# Designing a minibinder for Armatimonas molybdopterin-guanine dinucleotide biosynthesis protein A

Target sequence: MKIAILAGGKSSRFGRDKAEIFLPLVVEACRPAGLPIVVVGRTSLSSITSDVTFLPDALPGQGPLGGIVTLFREVSEPVLLLACDLPDLRYDAIAWLLETWQAHSEESGLVVARTDEGNICLEPLFAIYTPACLELAEDMLRGGKRSMHHLLERMGVAKILLPDSMIPQLRNVNTPDPP

Starting binder sequence: MKKYKVKDIIYIYENGKLIGLLIQTEKGFLKFENLDLPDDPEEAKKYLESKKDEFLKKVLEKLNQ

Here is the predicted structure of the unmutated complex.
Amino acid sequence: MKIAILAGGKSSRFGRDKAEIFLPLVVEACRPAGLPIVVVGRTSLSSITSDVTFLPDALPGQGPLGGIVTLFREVSEPVLLLACDLPDLRYDAIAWLLETWQAHSEESGLVVARTDEGNICLEPLFAIYTPACLELAEDMLRGGKRSMHHLLERMGVAKILLPDSMIPQLRNVNTPDPP
Amino acid sequence: MKKYKVKDIIYIYENGKLIGLLIQTEKGFLKFENLDLPDDPEEAKKYLESKKDEFLKKVLEKLNQ
Repeated sequence: MKIAILAGGKSSRFGRDKAEIFLPLVVEACRPAGLPIVVVGRTSLSSITSDVTFLPDALPGQGPLGGIVTLFREVSEPVLLLACDLPDLRYDAIAWLLETWQAHSEESGLVVARTDEGNICLEPLFAIYTPACLELAEDMLRGGKRSMHHLLERMGVAKILLPDSMIPQLRNVNTPDPP
Repeated sequence: MKKYKVKDIIYIYENGKLIGLLIQTEKGFLKFENLDLPDDPEEAKKYLESKKDEFLKKVLEKLNQ
């Protein structure tokens, strides 16, 4: 099993690259797992000098789905997939997902869900994907579809509820929390 | 009596143990947690699958109140 962090796409703004700020934090949260770490969508990062494989994006401009195709063209095992913009992520959330995956290891994947005002929100970039997703993802791209939720539906993944104590760890930079 | 379709069935874990389900319908969701389930996750999942229709019936009864 590997850990992969999607760091491609147009996250930068004038004078700033969000991946330069947040990717090191996510990588450090992952290190205690002792698993190989792959960063998808970049060739390097100046603040990360060892124990990370960089995989350039083979399908630029295709969003996270392009990153998944890029990853699974090179990797033939289950992967814990993460967004790069999770500044509050800690290892205990990663350990929880890895531990829970052991109970679902025969499934095509495992996605985390949380409640939001009577609805369920899935976290496609805090989930476990298996190589079975590659053919589905490539078919979706050929059909002009990019939705990660659609991919998860087609895969028929198992769904698990995020513990309330871990909700703050999945806050990303686009969340308008602090004034 | 209204009929609601189940949208999702979501597992609930606490301290590495499967303790229940969340069942989402088009009208909302219900949690069934702190169930007395086997400690082994495979046995616990098997038990919940065997009771799936019973849980769905309870959801429909609650939502139709």

All structures and binding outcomes described here are computed predictions, with no affinity measurements behind them.

## Round 1: F29Y/K45R

F29, in the binder's third strand, lay against target T115, G118 and I120, while the helical K45 hydrogen-bonded to the target's A103 backbone. F29Y/K45R ranked better than the starting design and became the parent. Y29 kept the same neighbours, and R45 retained the hydrogen bond while also resting against target H104. Arginine's flat guanidinium group may suit that histidine ring, although neither mutation was tested alone.

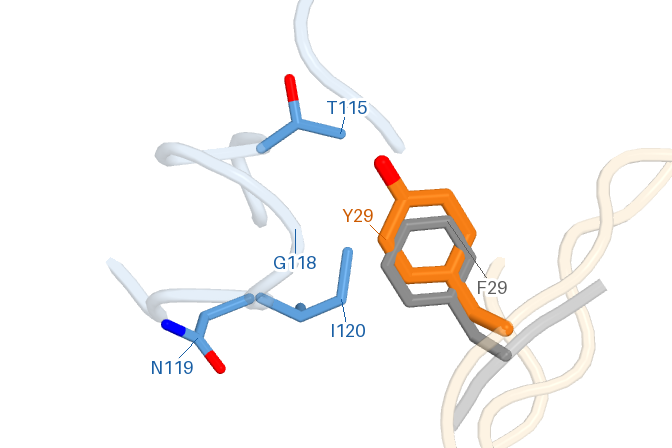
F29Y beside target T115, G118, N119 and I120, with the old side chain gray, the new one orange and target residues blue. Only one of the repeated predictions is pictured each time, with dashes for its possible hydrogen bonds; only those that persist from model to model count as bonds in the text.

## Round 2: D8E/K31Y/R45E

Binder D8, in a loop, formed a salt bridge with target K159, third-strand K31 grazed target L161 and D164, and R45 met target A103 and H104. D8E/K31Y/R45E was predicted to be very harmful, leaving no reliable binding pose. Charge reversal at position 45 is a plausible cause, since glutamate cannot donate arginine's hydrogen bond and would approach the target's acidic E106 and E107.

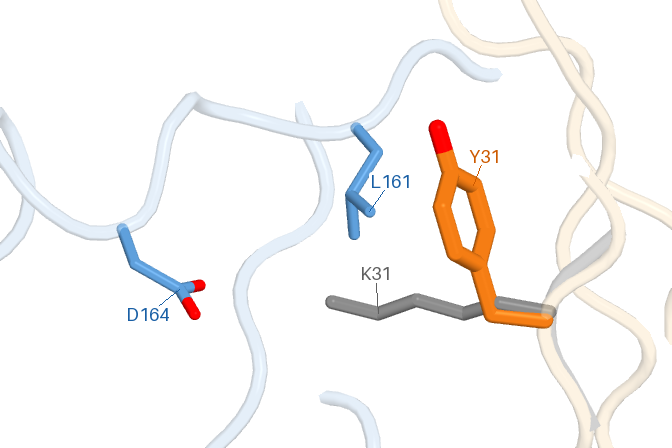
K31Y overlaid on the parent's pose, near target L161 and D164.

## Round 3: G16S/Y29M/R45E

G16S altered a binder loop that brushed target E99. Y29M removed the ring lying over target T115, G118 and I120, and R45E again replaced the arginine beside target A103 and H104. The variant underperformed badly in silico and could not be placed with confidence. R45E was shared with round 2, which strengthened suspicion of it without clearing the other mutations.

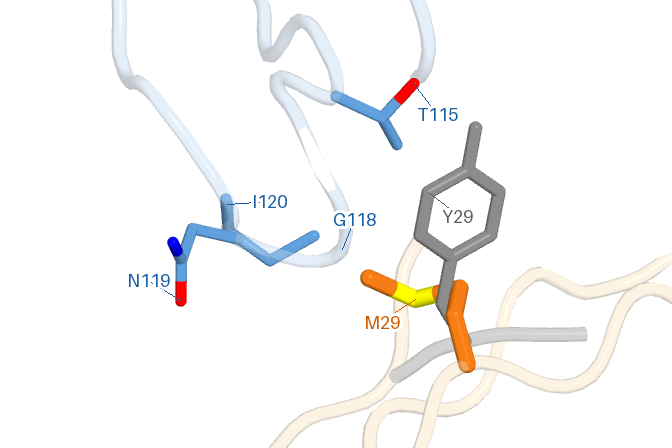
Y29M with target T115, G118, N119 and I120.

## Round 4: Q24E/V59A

Q24, in the binder's second strand, touched target I120, whereas the helical V59 had no lasting target contact. Predicted binding improved with Q24E/V59A, and both were carried forward. E24 stayed against I120 and added a hydrogen bond to its backbone, while binder K31 gained a salt bridge with target D164. The carboxylate may have steadied this edge of the interface, though a contribution from V59A could not be excluded.

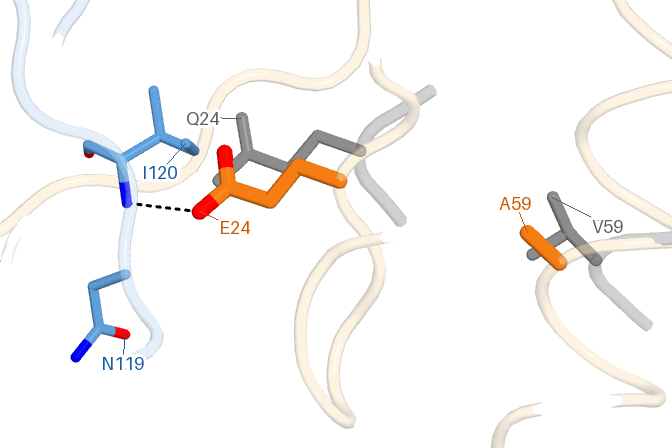
The Q24E/V59A variant, with target N119 and I120.

## Round 5: Y4F/I10L

Y4 occupied a binder loop without consistent target contact, while I10, in the first strand, nestled among target A113, K159, I160 and L161. Y4F/I10L ranked far worse than the parent. F4 made no stable contact either, and L10 exchanged target I160 for I120. This modest shift hardly explained so large a loss. Leucine lacks isoleucine's β-branch and may have supported the strand less well, or Y4's hydroxyl may have mattered within the binder.

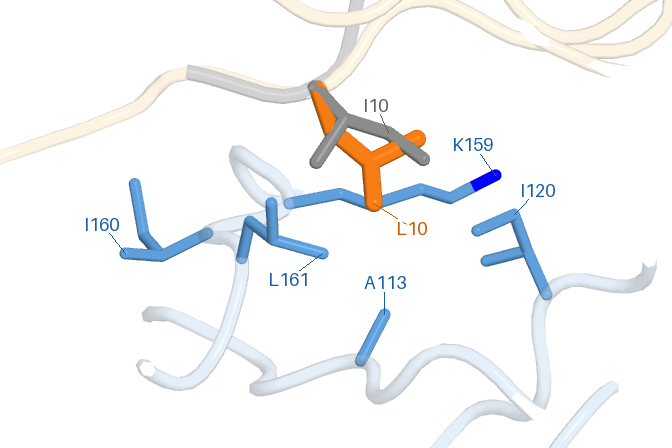
I10L among target A113, I120, K159, I160 and L161.

## Round 6: Y13F/R45K

First-strand Y13 lay against target T100, A103, H104 and I160 and hydrogen-bonded to H104. In this parent, R45 supplemented its A103 and H104 contacts with a salt bridge to target E107. Y13F/R45K was expected to hurt considerably. F13 kept the packing but lost the hydrogen bond. K45 retained the salt bridge and hydrogen-bonded to H104 instead of the A103 backbone. Ring shape and positive charge thus seemed insufficient without the particular hydrogen bonds of tyrosine, arginine or both.

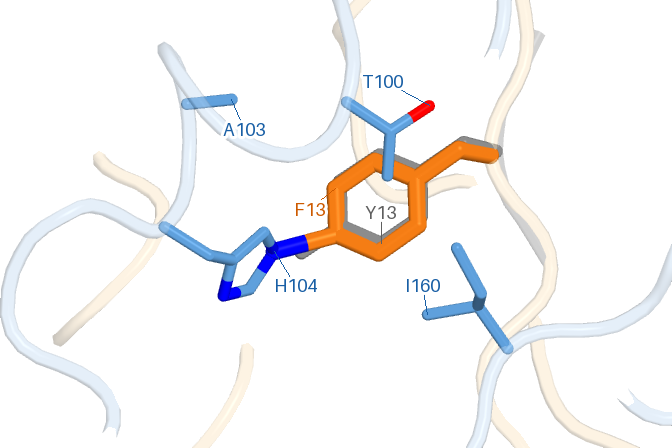
Y13F with target T100, A103, H104 and I160.

## Round 7: Y11K/Y13N

Binder Y11 paired its backbone with target K159 and L161, as neighbouring β-strands do, and its side chain touched target H104 and A158. Y13 covered the adjoining surface around target T100 and H104. With Y11K/Y13N, predicted binding was sharply reduced and no dependable pose emerged. Losing both rings probably stripped away the packing that supported the strand pairing.

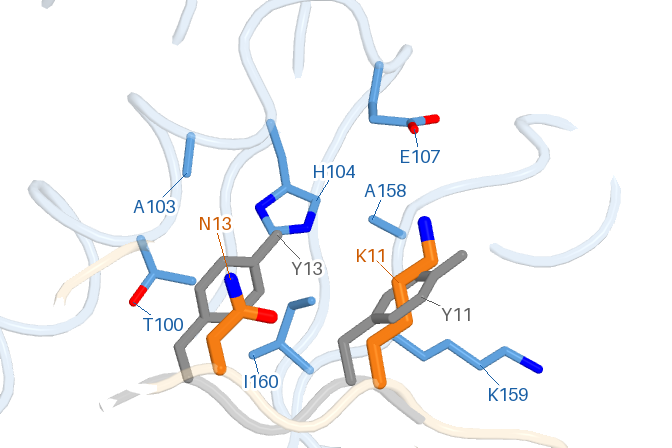
Y11K/Y13N with target T100, A103, H104, E107 and A158 to I160.

## Round 8: I9F/I10L/Y13V

Loop residue I9 only skimmed target K159, I10 sat against target A113 and K159 to L161, and Y13 bridged target I160 and the helix bearing H104. I9F/I10L/Y13V ranked much worse, and its placement on the target was uncertain. Valine offers neither tyrosine's reach nor its hydroxyl, which may explain the result, but I10L was also suspect after round 5.

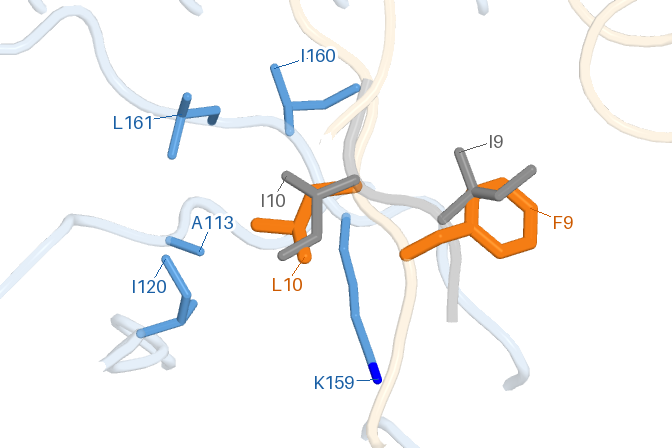
I9F and I10L beside target A113, I120 and K159 to L161.

## Round 9: V6T/Y13K

V6T changed a binder loop residue with no persistent target contact, and Y13K replaced the ring bonded to target H104. The pair was predicted to be strongly harmful. K13 formed a salt bridge with target E99 and a hydrogen bond to T100, but gave up tyrosine's packing. Binder K31 lost target L161 and D164, and binder E42 came close to the like-charged target E106. The new polar contacts apparently could not compensate.

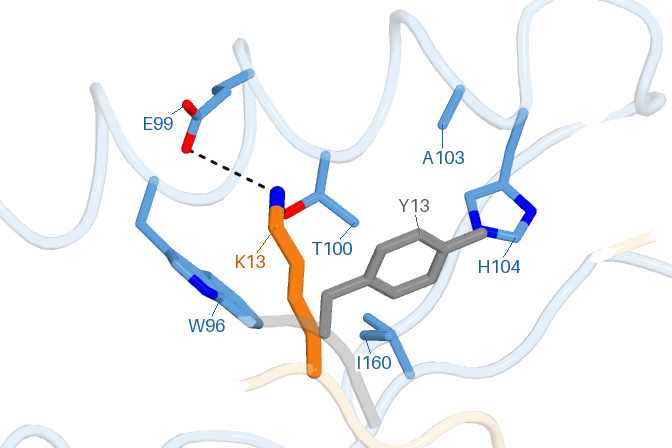
Y13K with target W96, E99, T100, A103, H104 and I160.

## Round 10: K3E/R45V

K3, in the binder's N-terminal loop, lightly touched target N119, and R45 engaged target A103, H104 and E107. K3E/R45V underperformed the parent by a wide margin in silico. E3 had no regular contact, V45 kept only the packing against H104, and binder K31 lost its salt bridge to target D164. A short nonpolar side chain at position 45 probably sacrificed too much polar bonding.

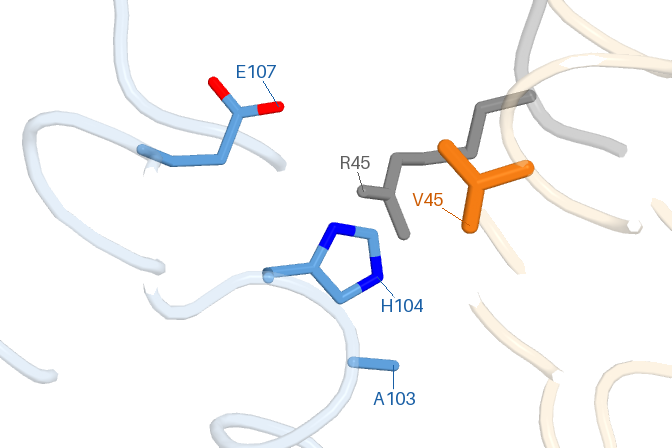
R45V beside target A103, H104 and E107.

## Round 11: V6W/Y29H/P41Y

Binder V6 had no enduring target contact, Y29 spanned target T115 and G118 to I120, and the helical P41 rested on target A103. V6W/Y29H/P41Y was expected to hurt greatly. W6 found no partner, and H29 retained only target G118 and I120. Y41 reached H104 and hydrogen-bonded to it, but the pose shifted, R45 lost its hold on A103 and H104, and the K31 salt bridge disappeared. The bulky Y41 may have displaced the arginine.

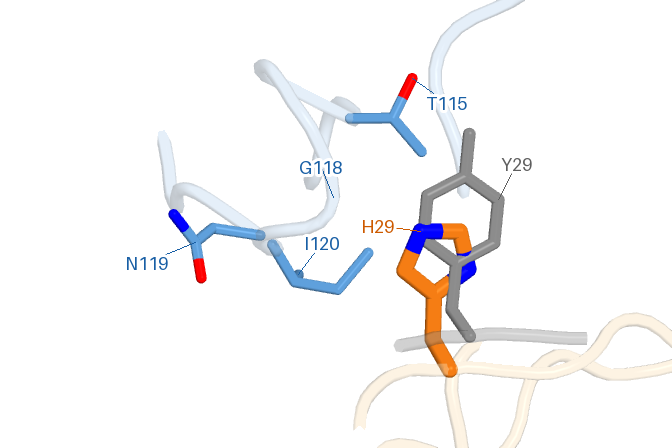
Y29H with target T115, G118, N119 and I120.

## Round 12: I10V/L22A

I10V shortened the side chain beside target A113 and K159 to L161, and L22A trimmed a second-strand residue touching target I120 and L161. Predicted binding was essentially unchanged, and the parent was retained. V10 traded A113 for I120, while A22 scarcely reached its former partners. Binder P41 and R45 also lost their contacts with target A103. Side-chain bulk at positions 10 and 22 therefore looked partly dispensable, and valine, unlike leucine, preserved the β-branch at position 10.

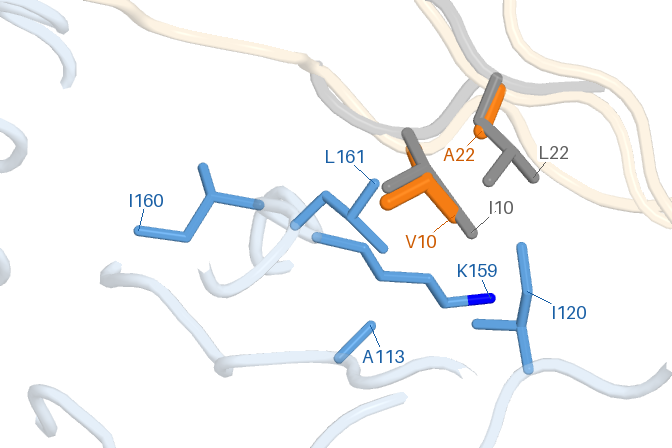
I10V/L22A near target A113, I120 and K159 to L161.

## Round 13: Y13N/E24V/R45S

Binder Y13 and R45 both touched target A103 and H104, and E24 hydrogen-bonded to the target's I120 backbone. Y13N/E24V/R45S ranked far below the parent. N13 still hydrogen-bonded to H104 but packed only against T100 and I160. V24 lost the backbone bond, S45 merely grazed target E107, and binder K31 let go of target L161 and D164. Together with round 6, this suggested that position 13 needed both ring and hydrogen bond, although other losses accompanied each test.

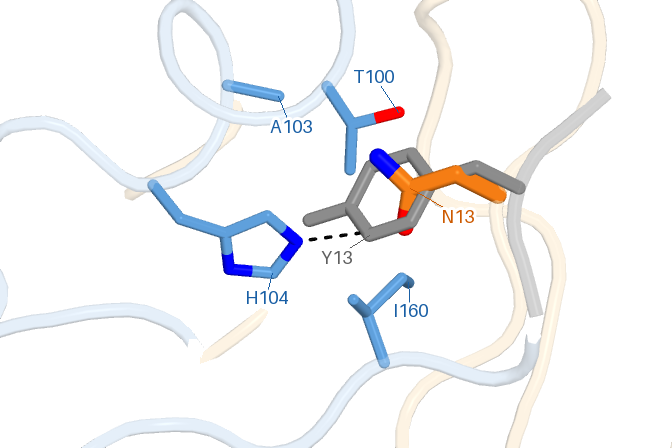
Y13N with target T100, A103, H104 and I160.

## Round 14: V6I/Y29F

V6I enlarged the binder loop residue that lacked steady contacts, and Y29F removed the hydroxyl from the ring over target T115 and G118 to I120. The combination was predicted to be markedly harmful. I6 made no lasting contact, F29 no longer reached N119, and binder K31 lost its salt bridge to target D164. The hydroxyl may have mattered, consistent with round 1, but every variant altered at V6 had also fared poorly.

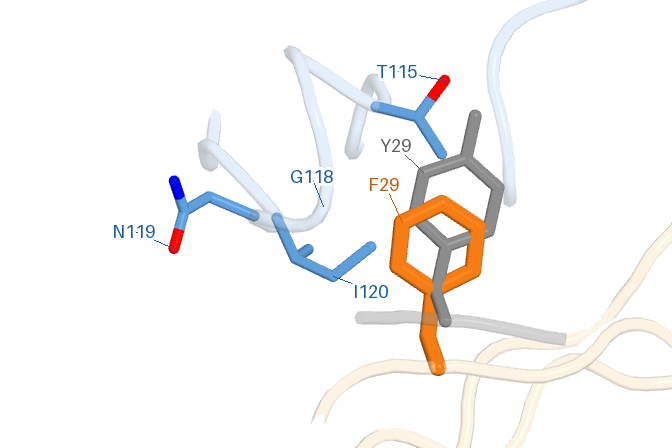
Y29F beside target T115, G118, N119 and I120.

## Round 15: N15K/D36P/E42K

Binder loop residue N15 brushed target E99, while neither D36, in another loop, nor the helical E42 held a consistent contact. N15K/D36P/E42K outperformed the parent in silico and replaced it. K15 still only skimmed E99, and P36 and K42 gained no stable partners. Binder P41 and R45 released target A103, with R45 instead hydrogen-bonding to the H104 backbone and forming a salt bridge with target E106. Added positive charge may have suited this acidic region, and proline may have stiffened its loop.

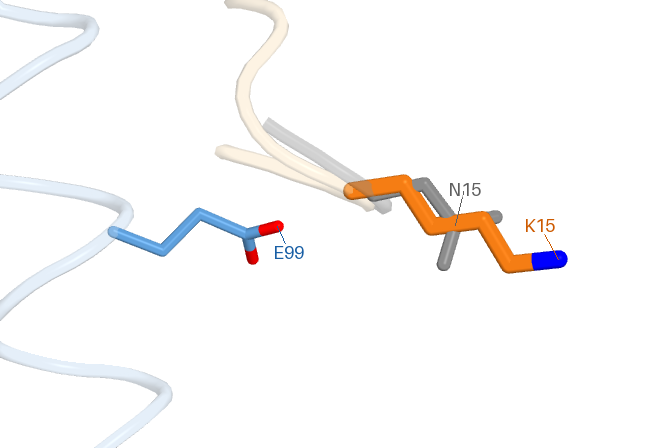
N15K near target E99.

## Round 16: I12A/K46E

First-strand I12 leaned on target L161, and the helical K46 had no sustained target contact. I12A/K46E ranked worse and was not kept. A12 still touched L161, and E46 found no partner. Binder Y13 gained a backbone hydrogen bond to target W96 and P41 regained A103, but Y11 lost target A158 and R45 lost its bond to the H104 backbone. Alanine may have weakened the strand, or the added acid may have unsettled the neighbouring R45.

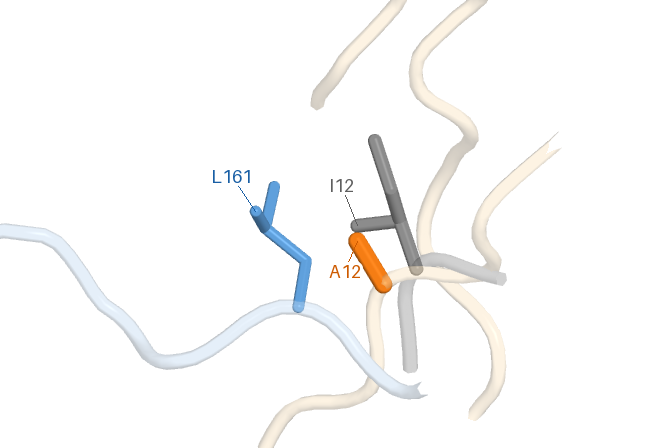
I12A beside target L161.

## The final design and what the predictions favor

The best design came from round 15 and carried N15K/Q24E/F29Y/D36P/E42K/K45R/V59A. It ranked far better than the starting design, with a confidently predicted interface.

Final binder sequence: MKKYKVKDIIYIYEKGKLIGLLIETEKGYLKFENLPLPDDPKEARKYLESKKDEFLKKALEKLNQ

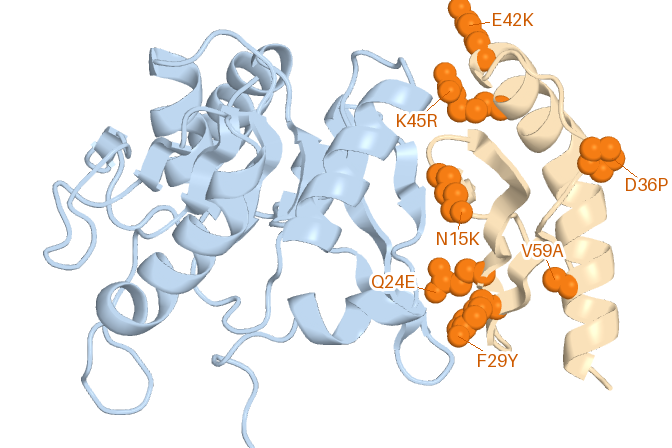
The final complex, with the target pale blue, the binder pale orange and side chains that differ from the start shown as orange spheres.

The predictions favor a binder strand paired through the Y11 backbone with target K159 and L161. Along it, they favor β-branched hydrophobic residues at positions 10 and 12, and tyrosines at 11 and 13 against target H104, with Y13 supplying both packing and a hydrogen bond. Around target I120, they favor tyrosine at 29 and glutamate at 24, although E24's backbone bond did not persist in the final model. Position 22 tolerated alanine alongside I10V. Complementary charges border this core, with binder D8 facing target K159, K31 facing D164, and R45 engaging H104 and E106.

The predictions disfavor replacing Y13, Y29 or R45, even conservatively, as well as leucine at 10, a bulky ring at 41 and acidic residues at 45 or 46. Because mutations always came in combination, these preferences remain inferences, best supported at positions 13, 29 and 45, where varied replacements consistently accompanied large predicted losses.